# Designing a minibinder against a fungal pectin lyase

This site on a pectin lyase from sordariomyceta mixes beta strands with glycine-containing loops, and hydrophobic side chains with polar and acidic ones. A binder must cover the greasy parts while compensating any polar groups it takes away from water.

Target sequence: MIVSGWGAAGHVTISNNDFDGATSWSASCNGEHYWVLLLLGAKDYYTFVGNYIHSASGRAPHMGTDQNNAEIIFHGVNNYFKDIGGHAFDIDVGTTVLLEGNYFDAVSTPITTDSLTKSNLYSVVTVDDASGCTASLGYICEWNRLAGSGSFPSSTSSTALSNLAPYKSSLVGHIGVADVPASVLANAGIGKI

Starting 63-residue minibinder: DATIHLQLDARPNRFVRLSRDGDIYFIDVYEAKDDSPEPDGDPLFRATVLDGESATFIIDLTQ

Predicted complex (target, then binder):
């Protein structure tokens, strides 16, 4: 669906997209696509906002690698993940990731356990996590929400915040996570915005 | 840097590849080889963005 080249892809905004993983071509053989996003670039900045990711079985997204001198900054905000039989976030080394205001609905594995150890990850779960954004980023982050989903633990990497601070003017604003399903269903896909 | 906005409907049999060569950023659309992120032949479509520019691409990967 989206694959970064093995070099730098620059600053990329991926917004308001419908990523439909329903397929007969699944490597997992469950009618769900395994390779939604592969972000492996050597110097990349991604804004991933307002996307609908559904009927997938994994790597939604996968980002980072120890094979390519990966250097990836990723801001995942207000995305709607629905009916994911495998994992959504699978985050490897070489990454700085802020996850805020995302809604996980019927997602078996919202984030892999490897992501919690390999990445400079700030995943906003509690009110204290949200407030923790303020000193570095200049705003209170939005918490991620789970409905009928697997674990999405808090990860509060101070390195993630310090790596993001130079880019704070590039961080797009969020909406309240409770509004994300309706907003994404209304606005995701070609011709809806 | 270049700023690239992507708006697409995505399906599993096609993918967008983002790459760079010097000052040129490439946005390529491929048919997938099987259910892997490998190209099945030449790009179906290529767009370019120069370094220091911004562009929005609306890409329908559906049939």
């Amino acid at each position: 669906m989206i694959v970064s080249g093995w070099g730098a892809a620059g600053h990329v905004t991926i917004s308001n997209n419908d990523f439909d993983g329903a397929t007969s071509w699944s490597a997992s053989c469950n009618g769900e696509h395994y390779w939604v996003l592969l972000l492996l670039g050597a110097k990349d900045y991604y804004t991933f906002v307002g996307n609908y990711i559904h009927s997938a079985s994994g790597r939604a997204p996968h980002m980072g690698t120890d094979q390519n001198n990966a250097e990836i900054i990723f801001h995942g905000v207000n995305n709607y993940f629905k009916d994911i039989g495998g994992h959504a976030f699978d985050i490897d080394v070489g990454t700085t990731v802020l996850l805020e205001g995302n809604y996980f609905d019927a997602v078996s594995t919202p984030i892999t356990t490897d992501s919690l150890t390999k990445s400079n990850l700030y995943s906003v779960v509690t009110v204290d996590d949200a407030s923790g954004c303020t000193a570095s980023l200049g705003y209170i982050c939005e918490w991620n929400r789970l409905a009928g989903s697997g674990s999405f633990p808090s990860s509060t990497s101070s390195t993630a915040l310090s790596n993001l601070a130079p880019y704070k003017s590039s961080l797009v604003g969020h909406i309240g996570v409770a509004d994300v399903p309706a907003s994404v269903l209304a606005n995701a896909g070609i011709g809806k915005i | 840097d270049a700023t690239i906005h992507l708006q697409l409907d995505a399906r599993p049999n096609r993918f967008v590849r983002l790459s760079r060569d010097g000052d040129i950023y490439f946005i390529d659309v491929y048919e997938a080889k099987d259910d892997s992120p490998e190209p099945d032949g030449d790009p179906l479509f290529r767009a370019t963005v120069l370094d220091g520019e911004s562009a929005t691409f609306i890409i329908d990967l559906t049939q």

All structures and binding changes here are computational predictions, not experimental observations. Each variant is compared with the reference, the best design so far, and its replacements carry forward only if it becomes the new reference. Residues belong to the binder unless identified as the target's.

## Variant 1

With asparagine in place of Ile4, glutamate in place of Gln7, lysine in place of Ala10 and phenylalanine in place of Leu18, computed binding goes down. In the starting design, Ile4 and Leu18 rest against target Val12, and Ala10 against target Met1 and Phe19. The variant has no reliably modelled placement. Altered polarity or bulk at these hydrophobic contacts may be responsible.

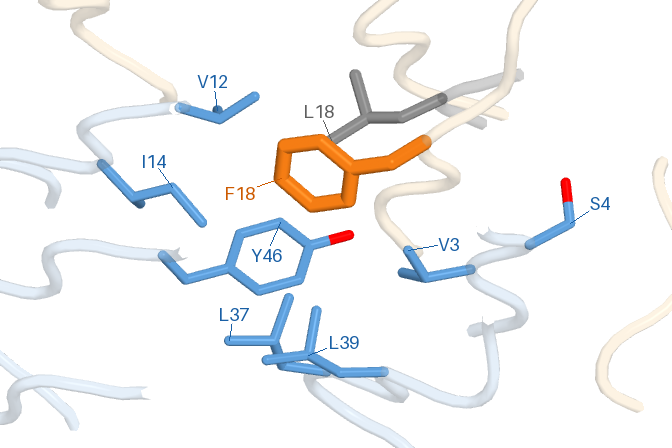
Phenylalanine in place of Leu18 near target Val3, Val12 and Ile14, with the old side chain gray, the new orange and target residues blue. Here and below, any dashes link polar atoms that lie close in one sampled model; some don't hold up in repeat predictions, and the text doesn't count them.

## Variant 2

Asparagine in place of Gln7 and threonine in place of Ser36 are predicted to boost binding, and this becomes the reference. On the first strand, Gln7 lies against target Ile193, whereas the shorter Asn7 hydrogen-bonds to the backbone of target Asn16 and Gly189. Loop residue Thr36 only grazes target Trp35. The amide's new bonds are a plausible explanation, though neither replacement is tested alone.

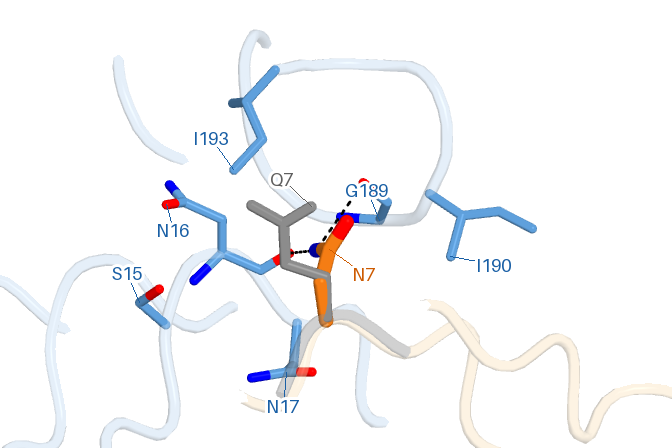
Asparagine in place of Gln7, near target Asn16, Gly189 and Ile193.

## Variant 3

Threonine in place of Ile4, tryptophan in place of Asp9, methionine in place of Arg17 and isoleucine in place of Leu18 bring a large predicted loss. In the reference, Ile4 and Leu18 pair with target strands, Asp9 meets target Ile190, and Arg17 touches target Val3. No dependable complex emerges, leaving the cause unresolved.

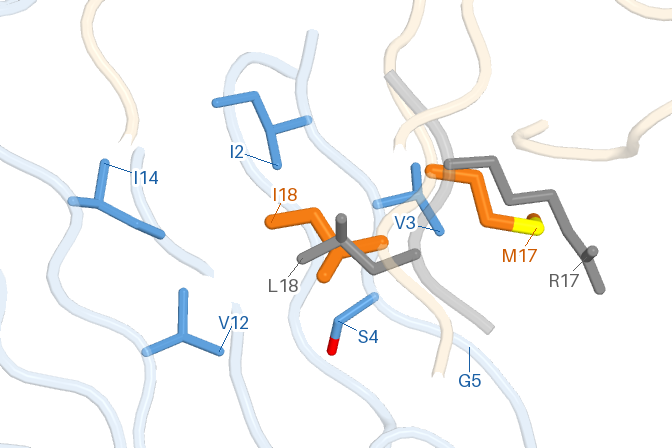
Isoleucine in place of Leu18 and methionine in place of Arg17, near target Val3 and Val12.

## Variant 4

Computed binding falls sharply with tyrosine in place of Leu6 and isoleucine in place of Arg14. The Leu6 backbone bonds to target Thr13, Ser15 and Asn17, and that of Arg14 to target Met1. A bulky ring might disturb this pairing, but the variant's position is too uncertain to tell.

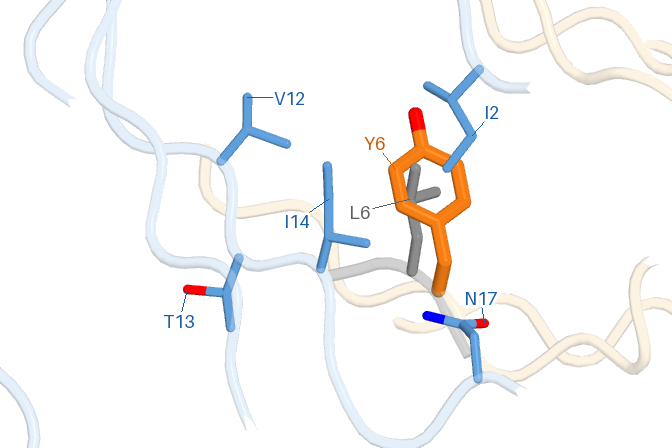
Tyrosine in place of Leu6, near target Ile2, Val12 and Asn17.

## Variant 5

For serine in place of Thr36, tyrosine in place of Pro37, glutamate in place of Asp42 and aspartate in place of Phe57, the predicted effect is strongly negative. Pro37 normally nestles against target Trp35 and Leu38, while Asp42 and Phe57 make no lasting target contact. No trustworthy complex results. Losing the proline's fit could matter, as could a charge at position 57 unsettling the binder's fold.

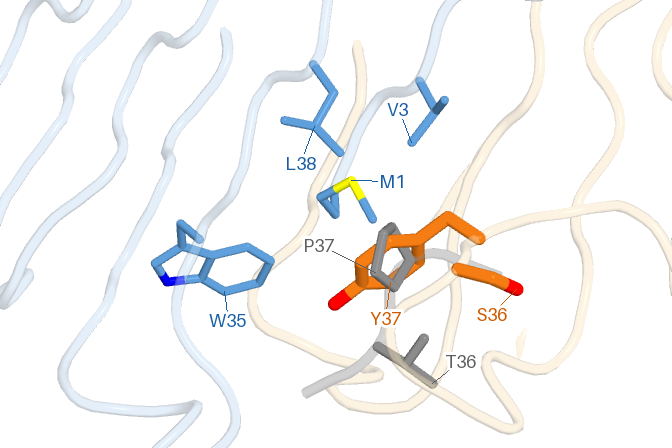
Tyrosine in place of Pro37 and serine in place of Thr36, near target Trp35 and Leu38.

## Variant 6

Alanine in place of Ile4 and lysine in place of Arg17 are predicted to diminish binding. Ala4 keeps the backbone pairing with target Thr13 but loses that with target His11, and Lys17 only brushes target Val3, against which arginine rests. The larger side chains may help seat the strands.

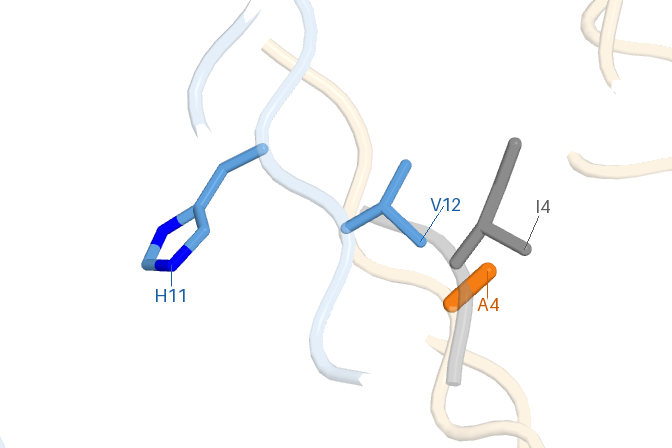
Alanine in place of Ile4, beside target His11 and Val12.

## Variant 7

Serine in place of Thr3, arginine in place of Ala10, methionine in place of Arg14 and serine in place of Ile59 send computed binding far down. Ala10 sits against target Phe19 while pairing with target Asp18 and Asp20, so arginine may be too large there. Without a credible bound model, that remains conjecture.

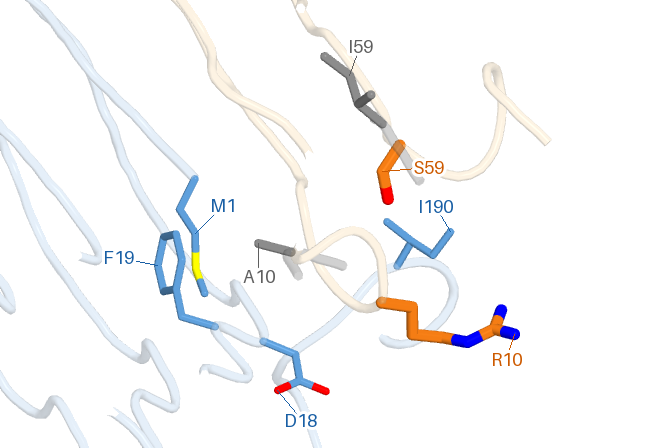
Arginine in place of Ala10 and serine in place of Ile59, overlaid on the reference pose near target Phe19 and Ile190.

## Variant 8

Isoleucine in place of Leu6, tyrosine in place of Arg11, isoleucine in place of Thr36 and leucine in place of Ile58 give a large predicted loss. Tyrosine cannot reproduce the salt bridge from Arg11 to target Asp20, and changed branching might disturb the pairing at position 6 or the contact of position 58 with target Ile190. The variant cannot be placed reliably.

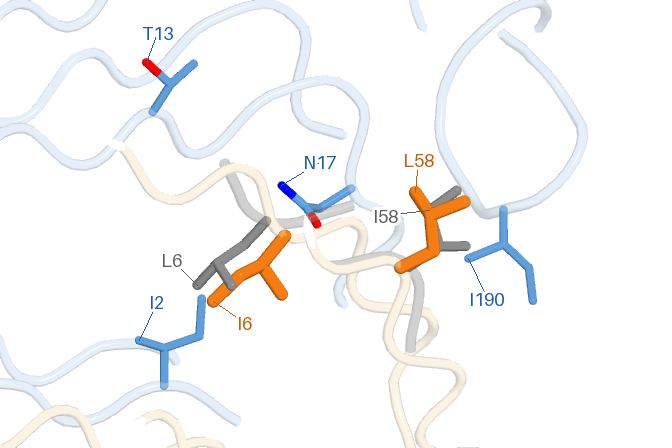
Isoleucine in place of Leu6 and leucine in place of Ile58, overlaid on the reference pose near target Thr13 and Ile190.

## Variant 9

With phenylalanine in place of His5, asparagine in place of Asp9, methionine in place of Phe15 and asparagine in place of Arg20, computed binding goes up greatly. This becomes the reference.

Where Arg20 leans on target Gly7, Asn20 pairs backbone to backbone with target Trp6 and hydrogen-bonds to the backbone of target Ala8. Asn9 keeps the bond to target Ile190 while removing a negative charge near target Asp18, probably easing repulsion. Phe5 stays against target Thr13 but gives up a bond to target Ser15, and Met15 retains target Met1 and Val3 while losing target Trp35. The credit belongs to the set.

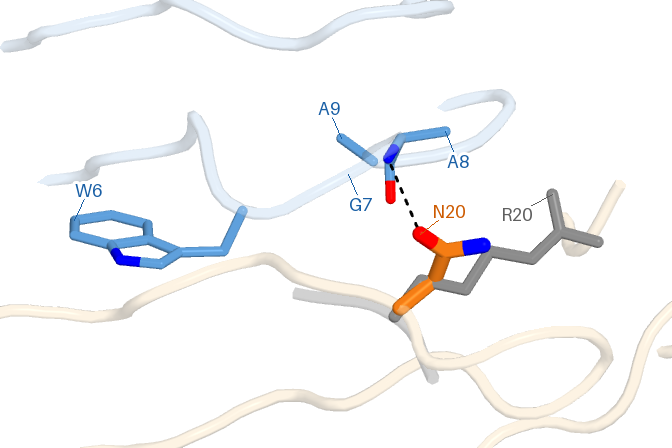
Asparagine in place of Arg20, beside target Trp6, Gly7 and Ala8.

## Variant 10

Methionine in place of Asp1 and histidine in place of Asn13 are predicted to diminish binding severely. Asp1 hydrogen-bonds to target His11, a role methionine's side chain fills poorly, while Asn13 scarcely reaches target Trp25. The variant's contacts cannot be established.

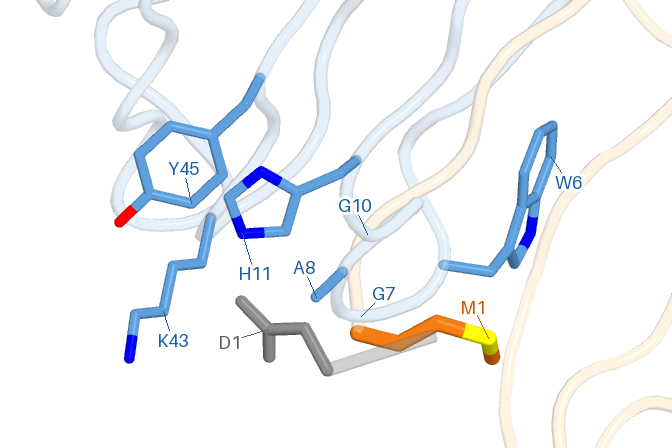
Methionine in place of Asp1, overlaid on the reference pose near target Gly10 and His11.

## Variant 11

Pairing methionine in place of Asp1 with lysine in place of Arg14 also yields a large predicted loss. Again no convincing complex forms. Suspicion falls on the shared replacement, which removes the aspartate that bonds to target His11.

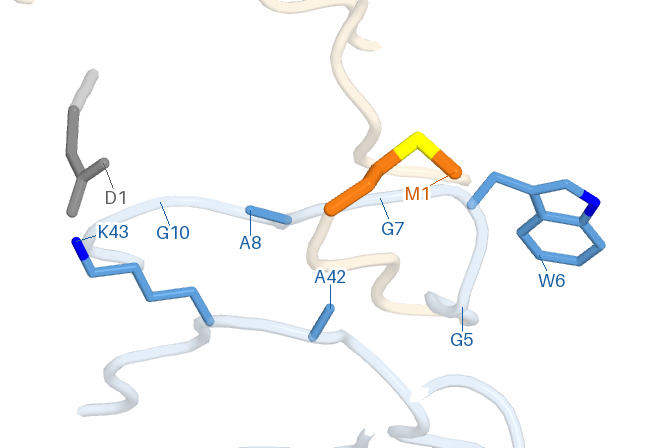
Methionine in place of Asp1, overlaid on the reference pose near target Trp6, Gly10 and Lys43.

## Variant 12

Lysine in place of Arg14 and aspartate in place of Glu38 produce a predicted gain, making this the reference. Lys14 preserves the backbone bond to target Met1, and position 38 has no persistent target contact before or after. The benefit may be indirect, since Thr36 now settles against target Trp35 and Pro37 against target Met1. Tolerance of lysine here further implicates methionine in the previous variant.

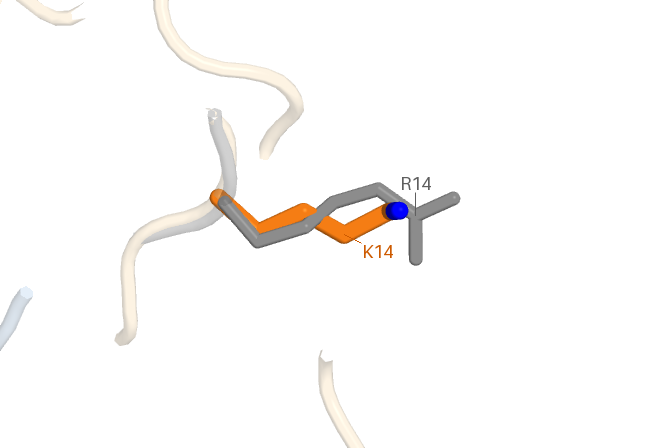
Lysine in place of Arg14, with no target residue near enough to draw.

## Variant 13

The predicted effect of glycine in place of Asp1 and phenylalanine in place of Asn7 is strongly negative. Both remove hydrogen-bonding side chains: Asp1 engages target His11, and Asn7 the backbone of target Ser15 and Asn16. Either loss could explain why the variant finds no well-defined placement.

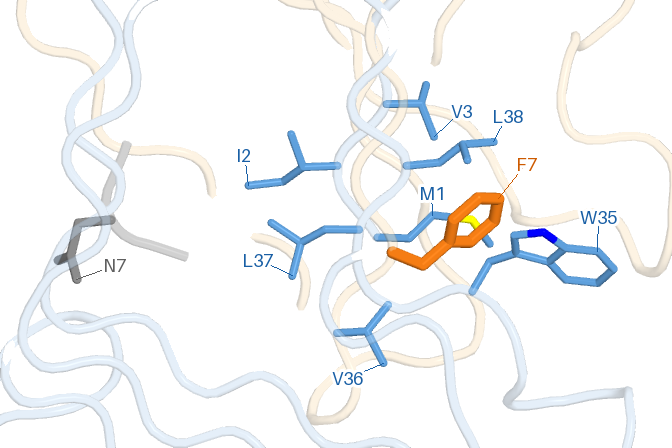
Phenylalanine in place of Asn7, overlaid on the reference pose, with target Met1, Val3 and Trp35.

## Variant 14

With threonine in place of Leu6 and isoleucine in place of Thr36, computed binding drops steeply. Thr6 keeps leucine's backbone bonds but loses its contact with target Val12, and Asn7 loses its bond to target Ser15. Ile36 still meets target Trp35. This suggests that position 6 needs hydrophobic reach as well as strand pairing.

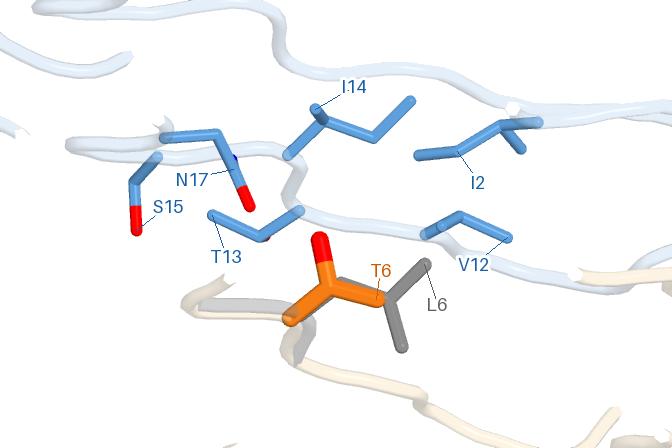
Threonine in place of Leu6, near target Val12, Thr13 and Ser15.

## Variant 15

Asparagine in place of Leu8 and valine in place of Ala10 cause a large predicted loss. Asn8 gains a hydrogen bond to target Asn17 but gives up leucine's contact with target Ile2, while Val10 adds contact with target Met1. Pairing with target His11 shifts from Ala2 and Ile4 to Thr3. The new contacts apparently cannot offset lost packing and a rearranged strand.

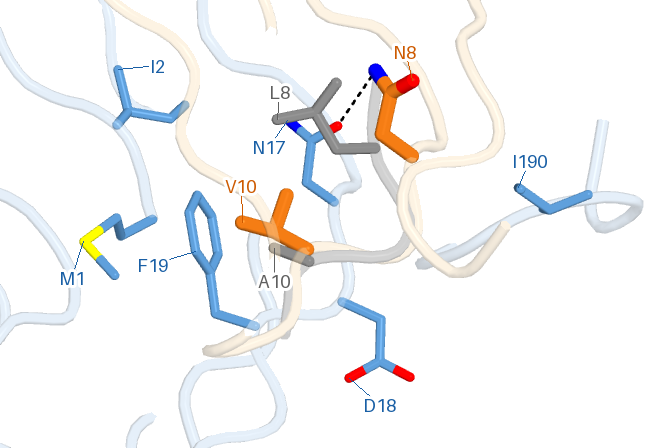
Asparagine in place of Leu8 and valine in place of Ala10, near target Ile2, Asn17 and Phe19.

## Variant 16

Computed binding goes down with valine in place of Ala2 and proline in place of Ala10. Val2 preserves pairing with target His11. Proline has no backbone amide hydrogen, which probably explains its missing bond to target Asp18. Neighboring Arg11 also loses its salt bridge to target Asp20.

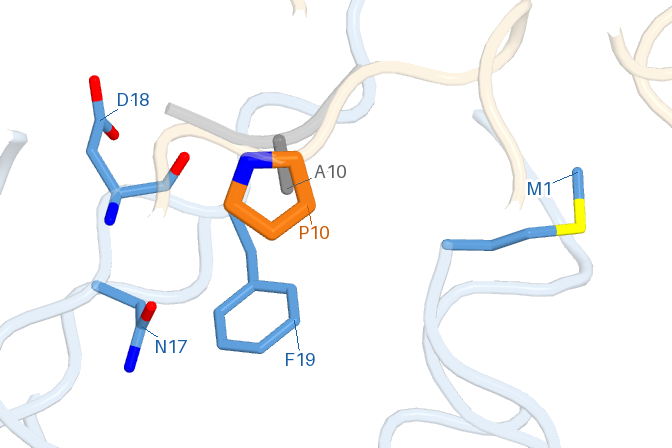
Proline in place of Ala10, near target Asp18 and Phe19.

## Variant 17

Tyrosine in place of both Leu8 and Asp60 is predicted to diminish binding greatly. Tyr8 keeps leucine's contacts and adds target Ile190, which position 60 still touches. However, Arg11 loses its salt bridge, and Thr36 and Pro37 loosen from target Trp35 and Met1, respectively. The added bulk may shift the binder.

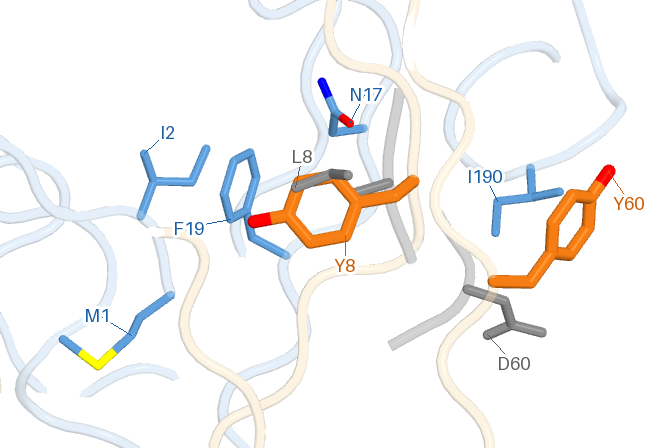
Tyrosines in place of Leu8 and Asp60, near target Ile2, Asn17 and Ile190.

## What the predictions favor

Variant 12 is the best design, with computed binding far above the start. It carries Phe5, Asn7, Asn9, Lys14, Met15, Asn20, Thr36 and Asp38.

Final sequence: DATIFLNLNARPNKMVRLSNDGDIYFIDVYEAKDDTPDPDGDPLFRATVLDGESATFIIDLTQ

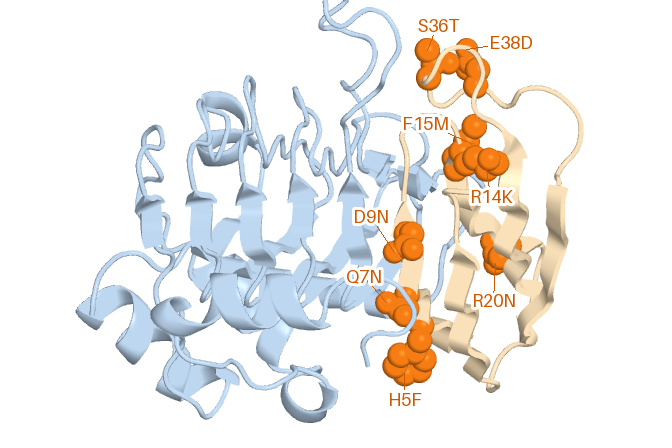
The final complex, with the target pale blue, the binder pale orange and side chains that differ from the start as orange spheres.

The predictions favor backbone pairing along two binder stretches: positions 2 to 10 follow target His11 to Asp20, and positions 14 to 20 follow target Met1 to Ala8. Because replacements come in groups, individual preferences are inferred.

Hydrophobic side chains suit Ile4, Leu6, Leu8 and Leu18, around target Ile2 and Val12, along with a small Ala10 against target Phe19 and Pro37 against target Trp35 and Leu38. Neutral amides suit positions 7, 9 and 20, where they reach target backbone. Charged residues fit where they have partners: Asp1 with target His11, and Arg11 with target Asp20.

The predictions argue against negative charge near target Asp18, polar or aromatic replacements for Leu6 and Leu8, larger residues or proline at position 10, and removing the hydrogen-bonding side chains at positions 1 and 7.